A phenylalanine on a strand stands out from the mostly helical site where a nanobody meets its target, a bacterial EthD family reductase.

Target sequence: MFKAFVFLKRKDGMSVEEFRSYYETTHALLGKRMLPNLKKYVRHYLNPVGDDGVDDMPYDVITELWFDDRADFDVGMAHISDPDNARIIGEDEENLFDRSAIRFVTVEDAETELDKGYTSQI

Starting binder: QLQLVESGGGLVQPGGSLRLSCEASGFTLSSSDAAWYRQAPGKQRELVAFINSGDALYYADSVKGRFTISRDNAKNTVYLQMNSLRPEDTAIYYCAKRDDDGGRPYDYYWGKGTPVTVSS

Predicted structure:
Amino acid sequence: MFKAFVFLKRKDGMSVEEFRSYYETTHALLGKRMLPNLKKYVRHYLNPVGDDGVDDMPYDVITELWFDDRADFDVGMAHISDPDNARIIGEDEENLFDRSAIRFVTVEDAETELDKGYTSQI
Amino acid sequence: QLQLVESGGGLVQPGGSLRLSCEASGFTLSSSDAAWYRQAPGKQRELVAFINSGDALYYADSVKGRFTISRDNAKNTVYLQMNSLRPEDTAIYYCAKRDDDGGRPYDYYWGKGTPVTVSS
Repeated sequence: MFKAFVFLKRKDGMSVEEFRSYYETTHALLGKRMLPNLKKYVRHYLNPVGDDGVDDMPYDVITELWFDDRADFDVGMAHISDPDNARIIGEDEENLFDRSAIRFVTVEDAETELDKGYTSQI
Repeated sequence: QLQLVESGGGLVQPGGSLRLSCEASGFTLSSSDAAWYRQAPGKQRELVAFINSGDALYYADSVKGRFTISRDNAKNTVYLQMNSLRPEDTAIYYCAKRDDDGGRPYDYYWGKGTPVTVSS
């Protein structure tokens, strides 16, 4: 599986509630339609841990995308870039995101094996 | 000014060959993902072949073993060698290149296309 993450900030003047509603009812459906080879599509809405008034978070959501491999990701991106698709997705992004803040990344995983926790030690 | 110019299209008999070229100006293709697409009359545009910045390759099942994508970094050019052409390969062929300055993986430049007709 090939994983990509998108860091996204709501556009100026939009509440967190409006942002969530629009993303889930409109943009997520558009994204699903534009990326038919997508294997996983998850929005991770961020909740700051702490109470220090962190209203100026750099991002509101991290969106997780899975593809079978790098080629499927690259083909999906080229499909969105088609002029008709780019117009549709670009217009919807203007309704929802600060487009200057959009960041795409891929990841390399490093995992630590964890104990199962059933053994008590003295 | 960033430009992609396709060439090498034309009329060819079934079983024949053509070599399409896509020359870039204003940017370097060796640092970019590039692709060939085609659109037949009345059909949606489809990916034919893809080459990433690390020279990894993808081909549509309908063209595997017949088409070869390659890159000549010295000429800043991407090629599509099309062998054993069939009437169903008739289409307008488009070159596309990722915009490295756009910040998003779906920002691409597209050429205007070169027509290929395969007819008996």

All structures and binding outcomes here are computed, not measured. Numbering is sequential along each chain, following no antibody scheme. Residues are the binder's unless marked as the target's.

Problem: In round 1, is the p.Ser31Gly, p.Asn52Arg version a better binder than the start?

Solution: Yes, it is predicted to be better and becomes the running best. Asn52 only grazes target Asp74, whereas arginine forms a salt bridge to it, despite nearing target Arg70. Position 31 makes no steady contact either way.

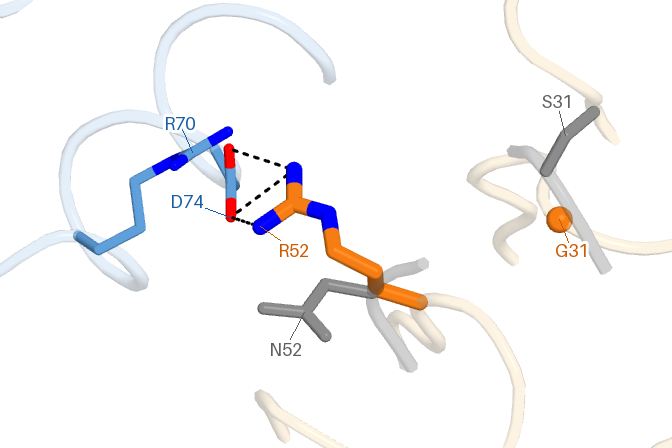
Replacements p.Asn52Arg and p.Ser31Gly, old side chains gray and new ones orange, with target Arg70 and Asp74 in blue. Here and below, any dashes link polar atoms that lie close in one sampled model; a bond that most other predictions lack is treated as absent in the text.

Problem: Quick check on p.Arg52Asn, p.Tyr106His and p.Tyr108Phe: gain, loss, or wash?

Solution: A large predicted loss, with no reliable pose. In the running best, Tyr106 in CDR3 lies against target Met77, Ile80 and Phe104 and hydrogen-bonds to target Glu93. The smaller histidine may not manage both jobs.

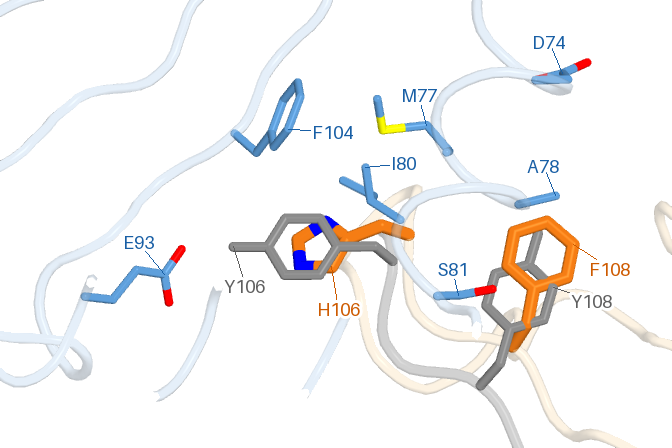
Replacements p.Tyr106His and p.Tyr108Phe, with target Met77, Ser81 and Glu93.

Problem: Do p.Phe50Gly, p.Tyr106Phe and p.Tyr108Trp cost us any binding?

Solution: Yes, much predicted binding is lost, and the binder's placement becomes uncertain. Glycine removes the ring resting on target Asp74 and Ala78, while Phe106 lacks the hydroxyl for target Glu93.

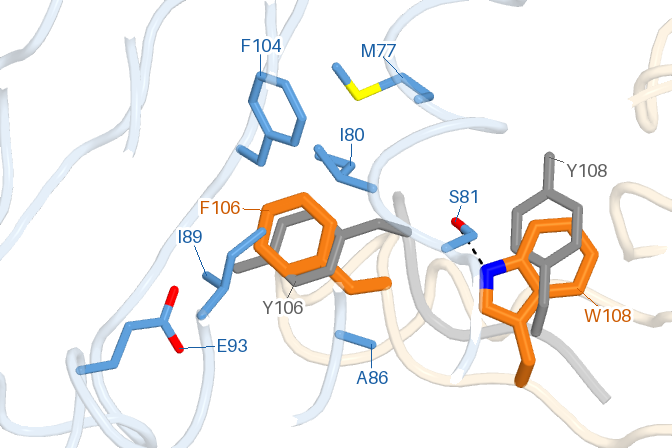
Replacements p.Tyr106Phe and p.Tyr108Trp, with target Ile80, Ser81 and Glu93.

Problem: What is the expected effect of p.Pro105Leu with p.Tyr106Trp?

Solution: They are expected to diminish binding greatly. Leucine keeps proline's contacts with target Phe73 and Met77 but loses target Phe104. Tryptophan gives up target Met77, Ile80 and Glu93, and the pose shifts, suggesting a poor fit for bulkier residues.

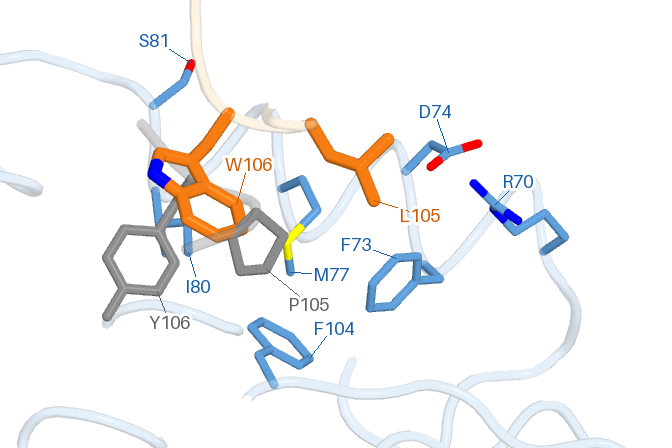
Replacements p.Tyr106Trp and p.Pro105Leu, with target Phe73, Met77 and Phe104.

Problem: In round 5, do p.Arg52Asn and p.Gly103Pro improve on the running best?

Solution: Yes, the modelled binding is better, and both are kept. Asn52 now hydrogen-bonds to target Asp74, without placing a like charge beside target Arg70. Pro103 makes no steady contact but might stiffen CDR3; neither replacement earns the credit alone.

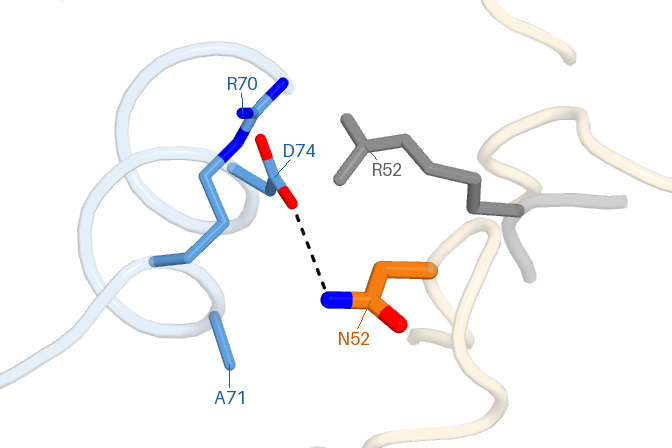
Replacement p.Arg52Asn, with target Arg70, Ala71 and Asp74.

Problem: Gain, loss, or wash for p.Asp101Glu, p.Gly102Ser and p.Arg104Tyr?

Solution: A predicted loss. Tyr104 trades a like-charge approach to target Arg99 for a hydrogen bond to its backbone, which looks helpful. Positions 101 and 102 stay out of contact, but framework Arg45 loses its salt bridge to target Asp84, a possible cause.

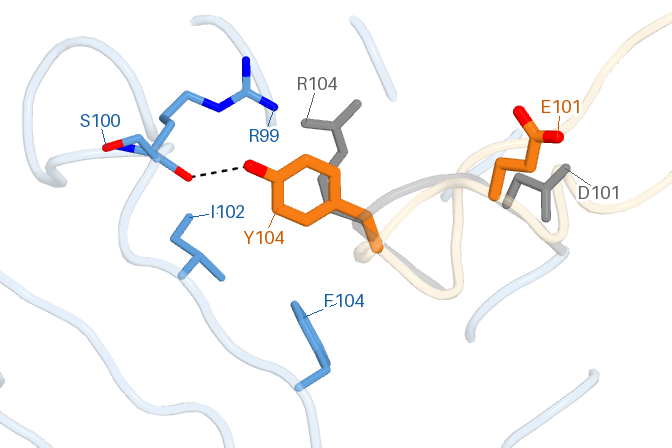
Replacements p.Arg104Tyr and p.Asp101Glu, with target Arg99, Ile102 and Phe104.

Problem: In round 7, do p.Asp33Asn, p.Phe50Met and p.Asp101Arg cost us anything?

Solution: No, predicted binding improves, and all three carry forward. Asp33 in CDR1 sits near the likewise negative target Asp74; neutral asparagine hydrogen-bonds to it, probably relieving repulsion. Met50 preserves the packing against target Asp74, Val75 and Ala78, and Arg101 has no steady partner.

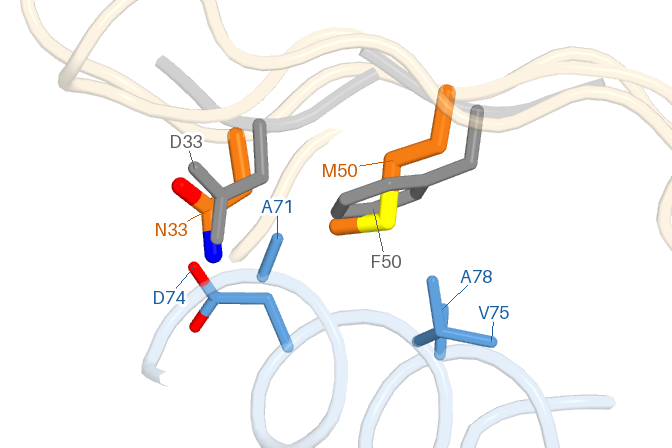
Replacements p.Phe50Met and p.Asp33Asn, with target Asp74, Val75 and Ala78.

Problem: Briefly, what should we expect from p.Asn52Trp, p.Ser53Asp and p.Tyr58Trp?

Solution: Binding is expected to diminish. Trp52 still hydrogen-bonds to target Asp74, Trp58 still meets target Val75, and Asp53 finds no partner. Framework Tyr37 loses a hydrogen bond to target Ser81, but the contacts offer no clear explanation.

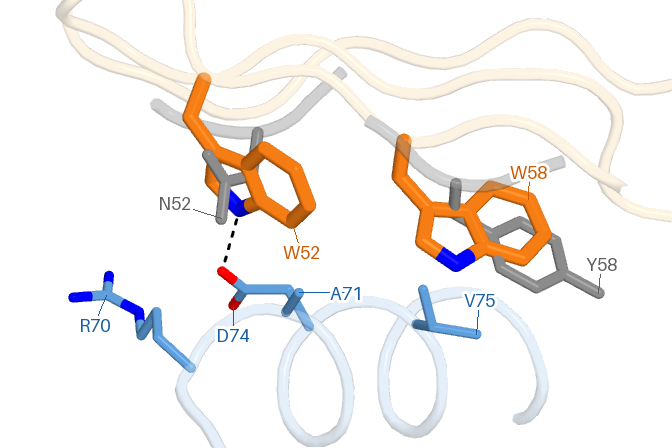
Replacements p.Asn52Trp and p.Tyr58Trp, with target Ala71, Asp74 and Val75.

Problem: Is the p.Asn52Asp, p.Tyr58Phe, p.Tyr108Arg version better than the running best?

Solution: No, it is predicted to be far poorer and has no dependable pose. Asp52 would put negative charge beside target Asp74, and Arg108 removes the ring that covers target Ala78 and Ser81.

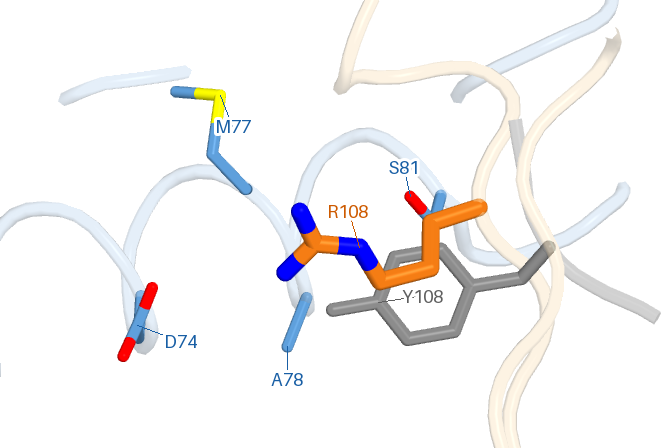
Replacement p.Tyr108Arg, with target Ala78 and Ser81.

Problem: Quick check on p.Pro103Asn with p.Pro105Arg: gain, loss, or wash?

Solution: A heavy computed loss, leaving the complex uncertain. Pro103 only brushes the target, but Pro105 nestles among target Phe73, Met77 and Phe104, a nonpolar patch unlikely to welcome a charge.

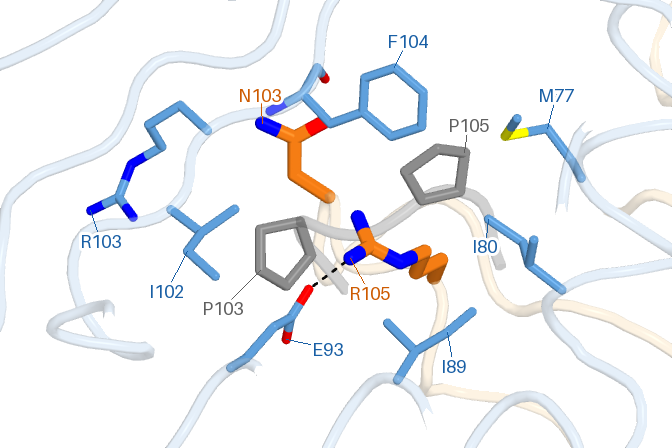
Replacements p.Pro105Arg and p.Pro103Asn, with target Met77, Ile102 and Phe104.

Problem: Is there a binding cost to p.Pro105Tyr with p.Tyr108Phe?

Solution: Yes, a steep predicted one, and no trustworthy pose emerges. Tyrosine may be too large for proline's place against target Phe73 and Met77, though the hydroxyl lost at 108 could also matter.

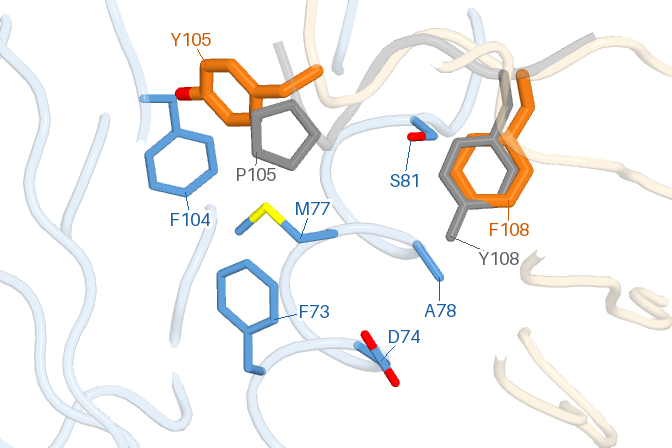
Replacements p.Pro105Tyr and p.Tyr108Phe, with target Phe73, Met77 and Ser81.

Problem: What effect is expected from p.Met50Val, p.Arg104Glu and p.Tyr106Gln?

Solution: Binding is expected to fall sharply, with the binder's position unresolved. Glutamate might suit target Arg99, but Gln106 sacrifices aromatic packing and Val50 has less reach toward the target helix.

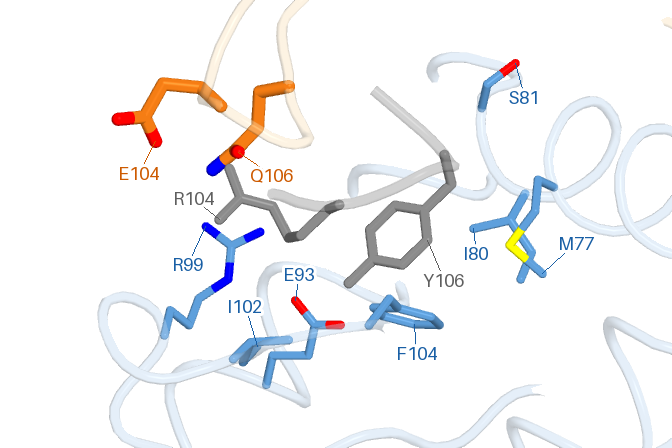
Replacements p.Tyr106Gln and p.Arg104Glu laid onto the earlier pose, with target Glu93 and Arg99.

Problem: In round 13, do p.Ser53Asp and p.Gly102Ser make a better binder than the running best?

Solution: Yes, by prediction, and both are retained. Ser53 in CDR2 scarcely reaches target Arg70, whereas aspartate forms a salt bridge with it; position 102 remains out of contact. That bridge is absent beside Trp52 in round 8, so neighbours probably matter.

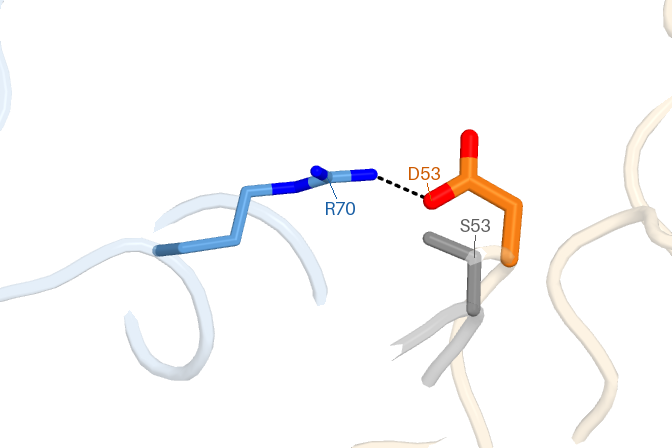
Replacement p.Ser53Asp, with target Arg70.

Problem: Are p.Asn33Asp and p.Asp107Gln together a gain, a loss, or a wash?

Solution: A large predicted loss. Asp33 pairs with target Arg70 but swaps the hydrogen bond to target Asp74 for likely repulsion. Gln107 loses a marginal contact with target Arg99, and Arg45 again parts from target Asp84.

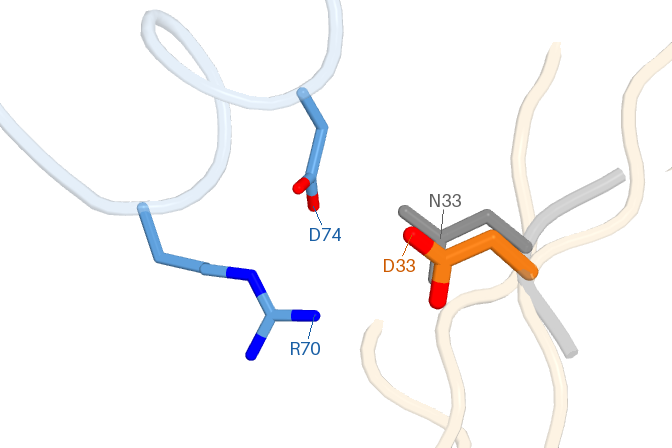
Replacement p.Asn33Asp, with target Arg70 and Asp74.

Problem: Do p.Asn33Ser, p.Tyr58Phe and p.Tyr106Ser cost us binding?

Solution: Yes, modelled binding drops greatly. Ser33 no longer reaches target Asp74, and Ser106 keeps target Met77 and Ile80 but loses target Glu93 and Phe104. Phe58 still leans on target Val75.

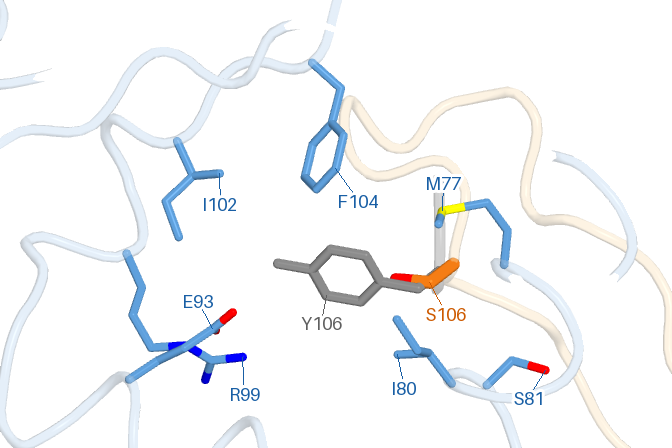
Replacement p.Tyr106Ser, with target Met77, Ile80, Glu93 and Phe104.

Problem: In short, how should p.Arg104Glu, p.Pro105Trp and p.Tyr108Trp affect binding?

Solution: They are expected to diminish it severely, and no convincing pose remains. Arg104's contacts with target Arg99 and Ile102 are at stake, and two tryptophans may overcrowd the loop's fit against the target.

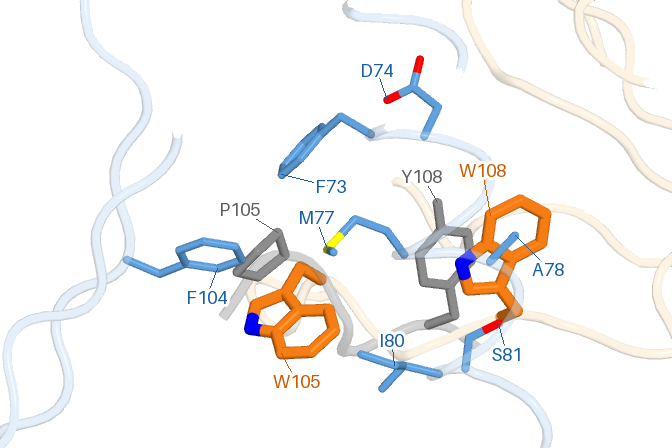
Replacements p.Tyr108Trp and p.Pro105Trp, with target Phe73, Met77 and Ala78.

Problem: Does the p.Met50Gly, p.Asp53Leu version bind better than the running best?

Solution: No, it is a far poorer predicted binder. Gly50 loses the packing against target Asp74 and Val75, and Leu53 cannot form the salt bridge to target Arg70. Either or both may be responsible.

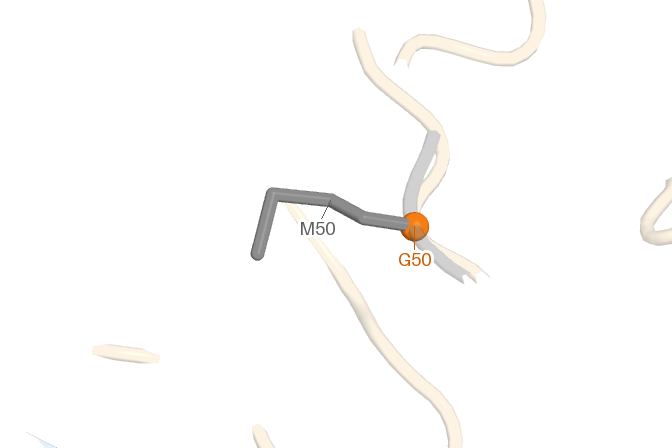
Replacement p.Met50Gly, the old binder laid onto the new pose, with no target residue close enough to draw.

Problem: Quick check on p.Pro105Ala, p.Tyr106Arg and p.Asp107Ala: gain, loss, or wash?

Solution: A large computed loss, without a reliable placement. Alanine offers less surface than proline to target Phe73, Met77 and Phe104. Arginine could pair with target Glu93 but probably cannot reproduce tyrosine's packing.

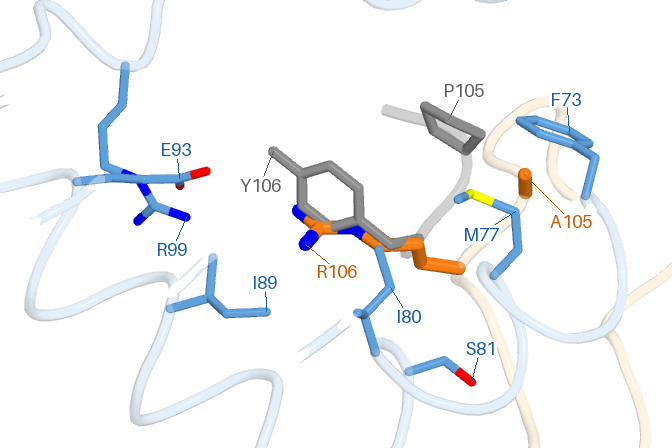
Replacements p.Tyr106Arg and p.Pro105Ala, with target Phe73, Met77 and Glu93.

The overall best comes from round 13 and is predicted to bind far better than the start, with a confidently modelled interface. It carries p.Ser31Gly, p.Asp33Asn, p.Phe50Met, p.Ser53Asp, p.Asp101Arg, p.Gly102Ser and p.Gly103Pro.

Final binder: QLQLVESGGGLVQPGGSLRLSCEASGFTLSGSNAAWYRQAPGKQRELVAMINDGDALYYADSVKGRFTISRDNAKNTVYLQMNSLRPEDTAIYYCAKRDDRSPRPYDYYWGKGTPVTVSS

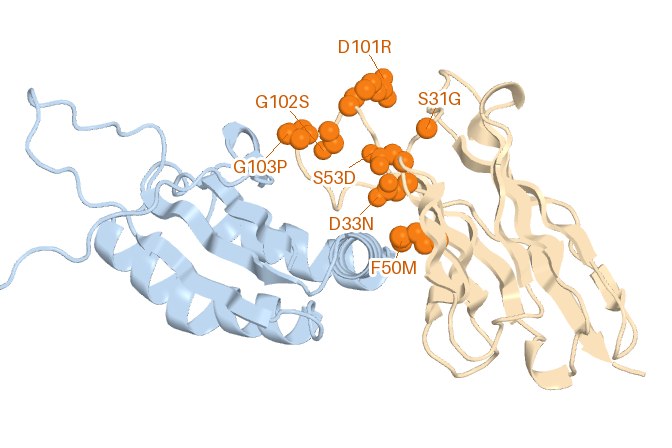
The final complex, target pale blue and binder pale orange, with side chains that differ from the start as orange spheres.

The predictions favor a CDR3 with compact Pro105 against target Phe73, Met77 and Phe104, Tyr106 joining nonpolar packing to a hydrogen bond with target Glu93, and Tyr108 over target Ala78 and Ser81. Every variant altering these three positions fares far worse, although none is changed alone.

Around target Asp74, they favor neutral hydrogen-bonding asparagines at 33 and 52, a substantial nonpolar side chain at 50, and aspartate at 53 facing target Arg70. The framework also takes part: Arg45 pairs with target Asp82 and Asp84, while Tyr37, Leu47 and Trp110 supply packing. The predictions argue against negative charge beside target Asp74, glycine at 50, and changes of size or charge at 105, 106 and 108.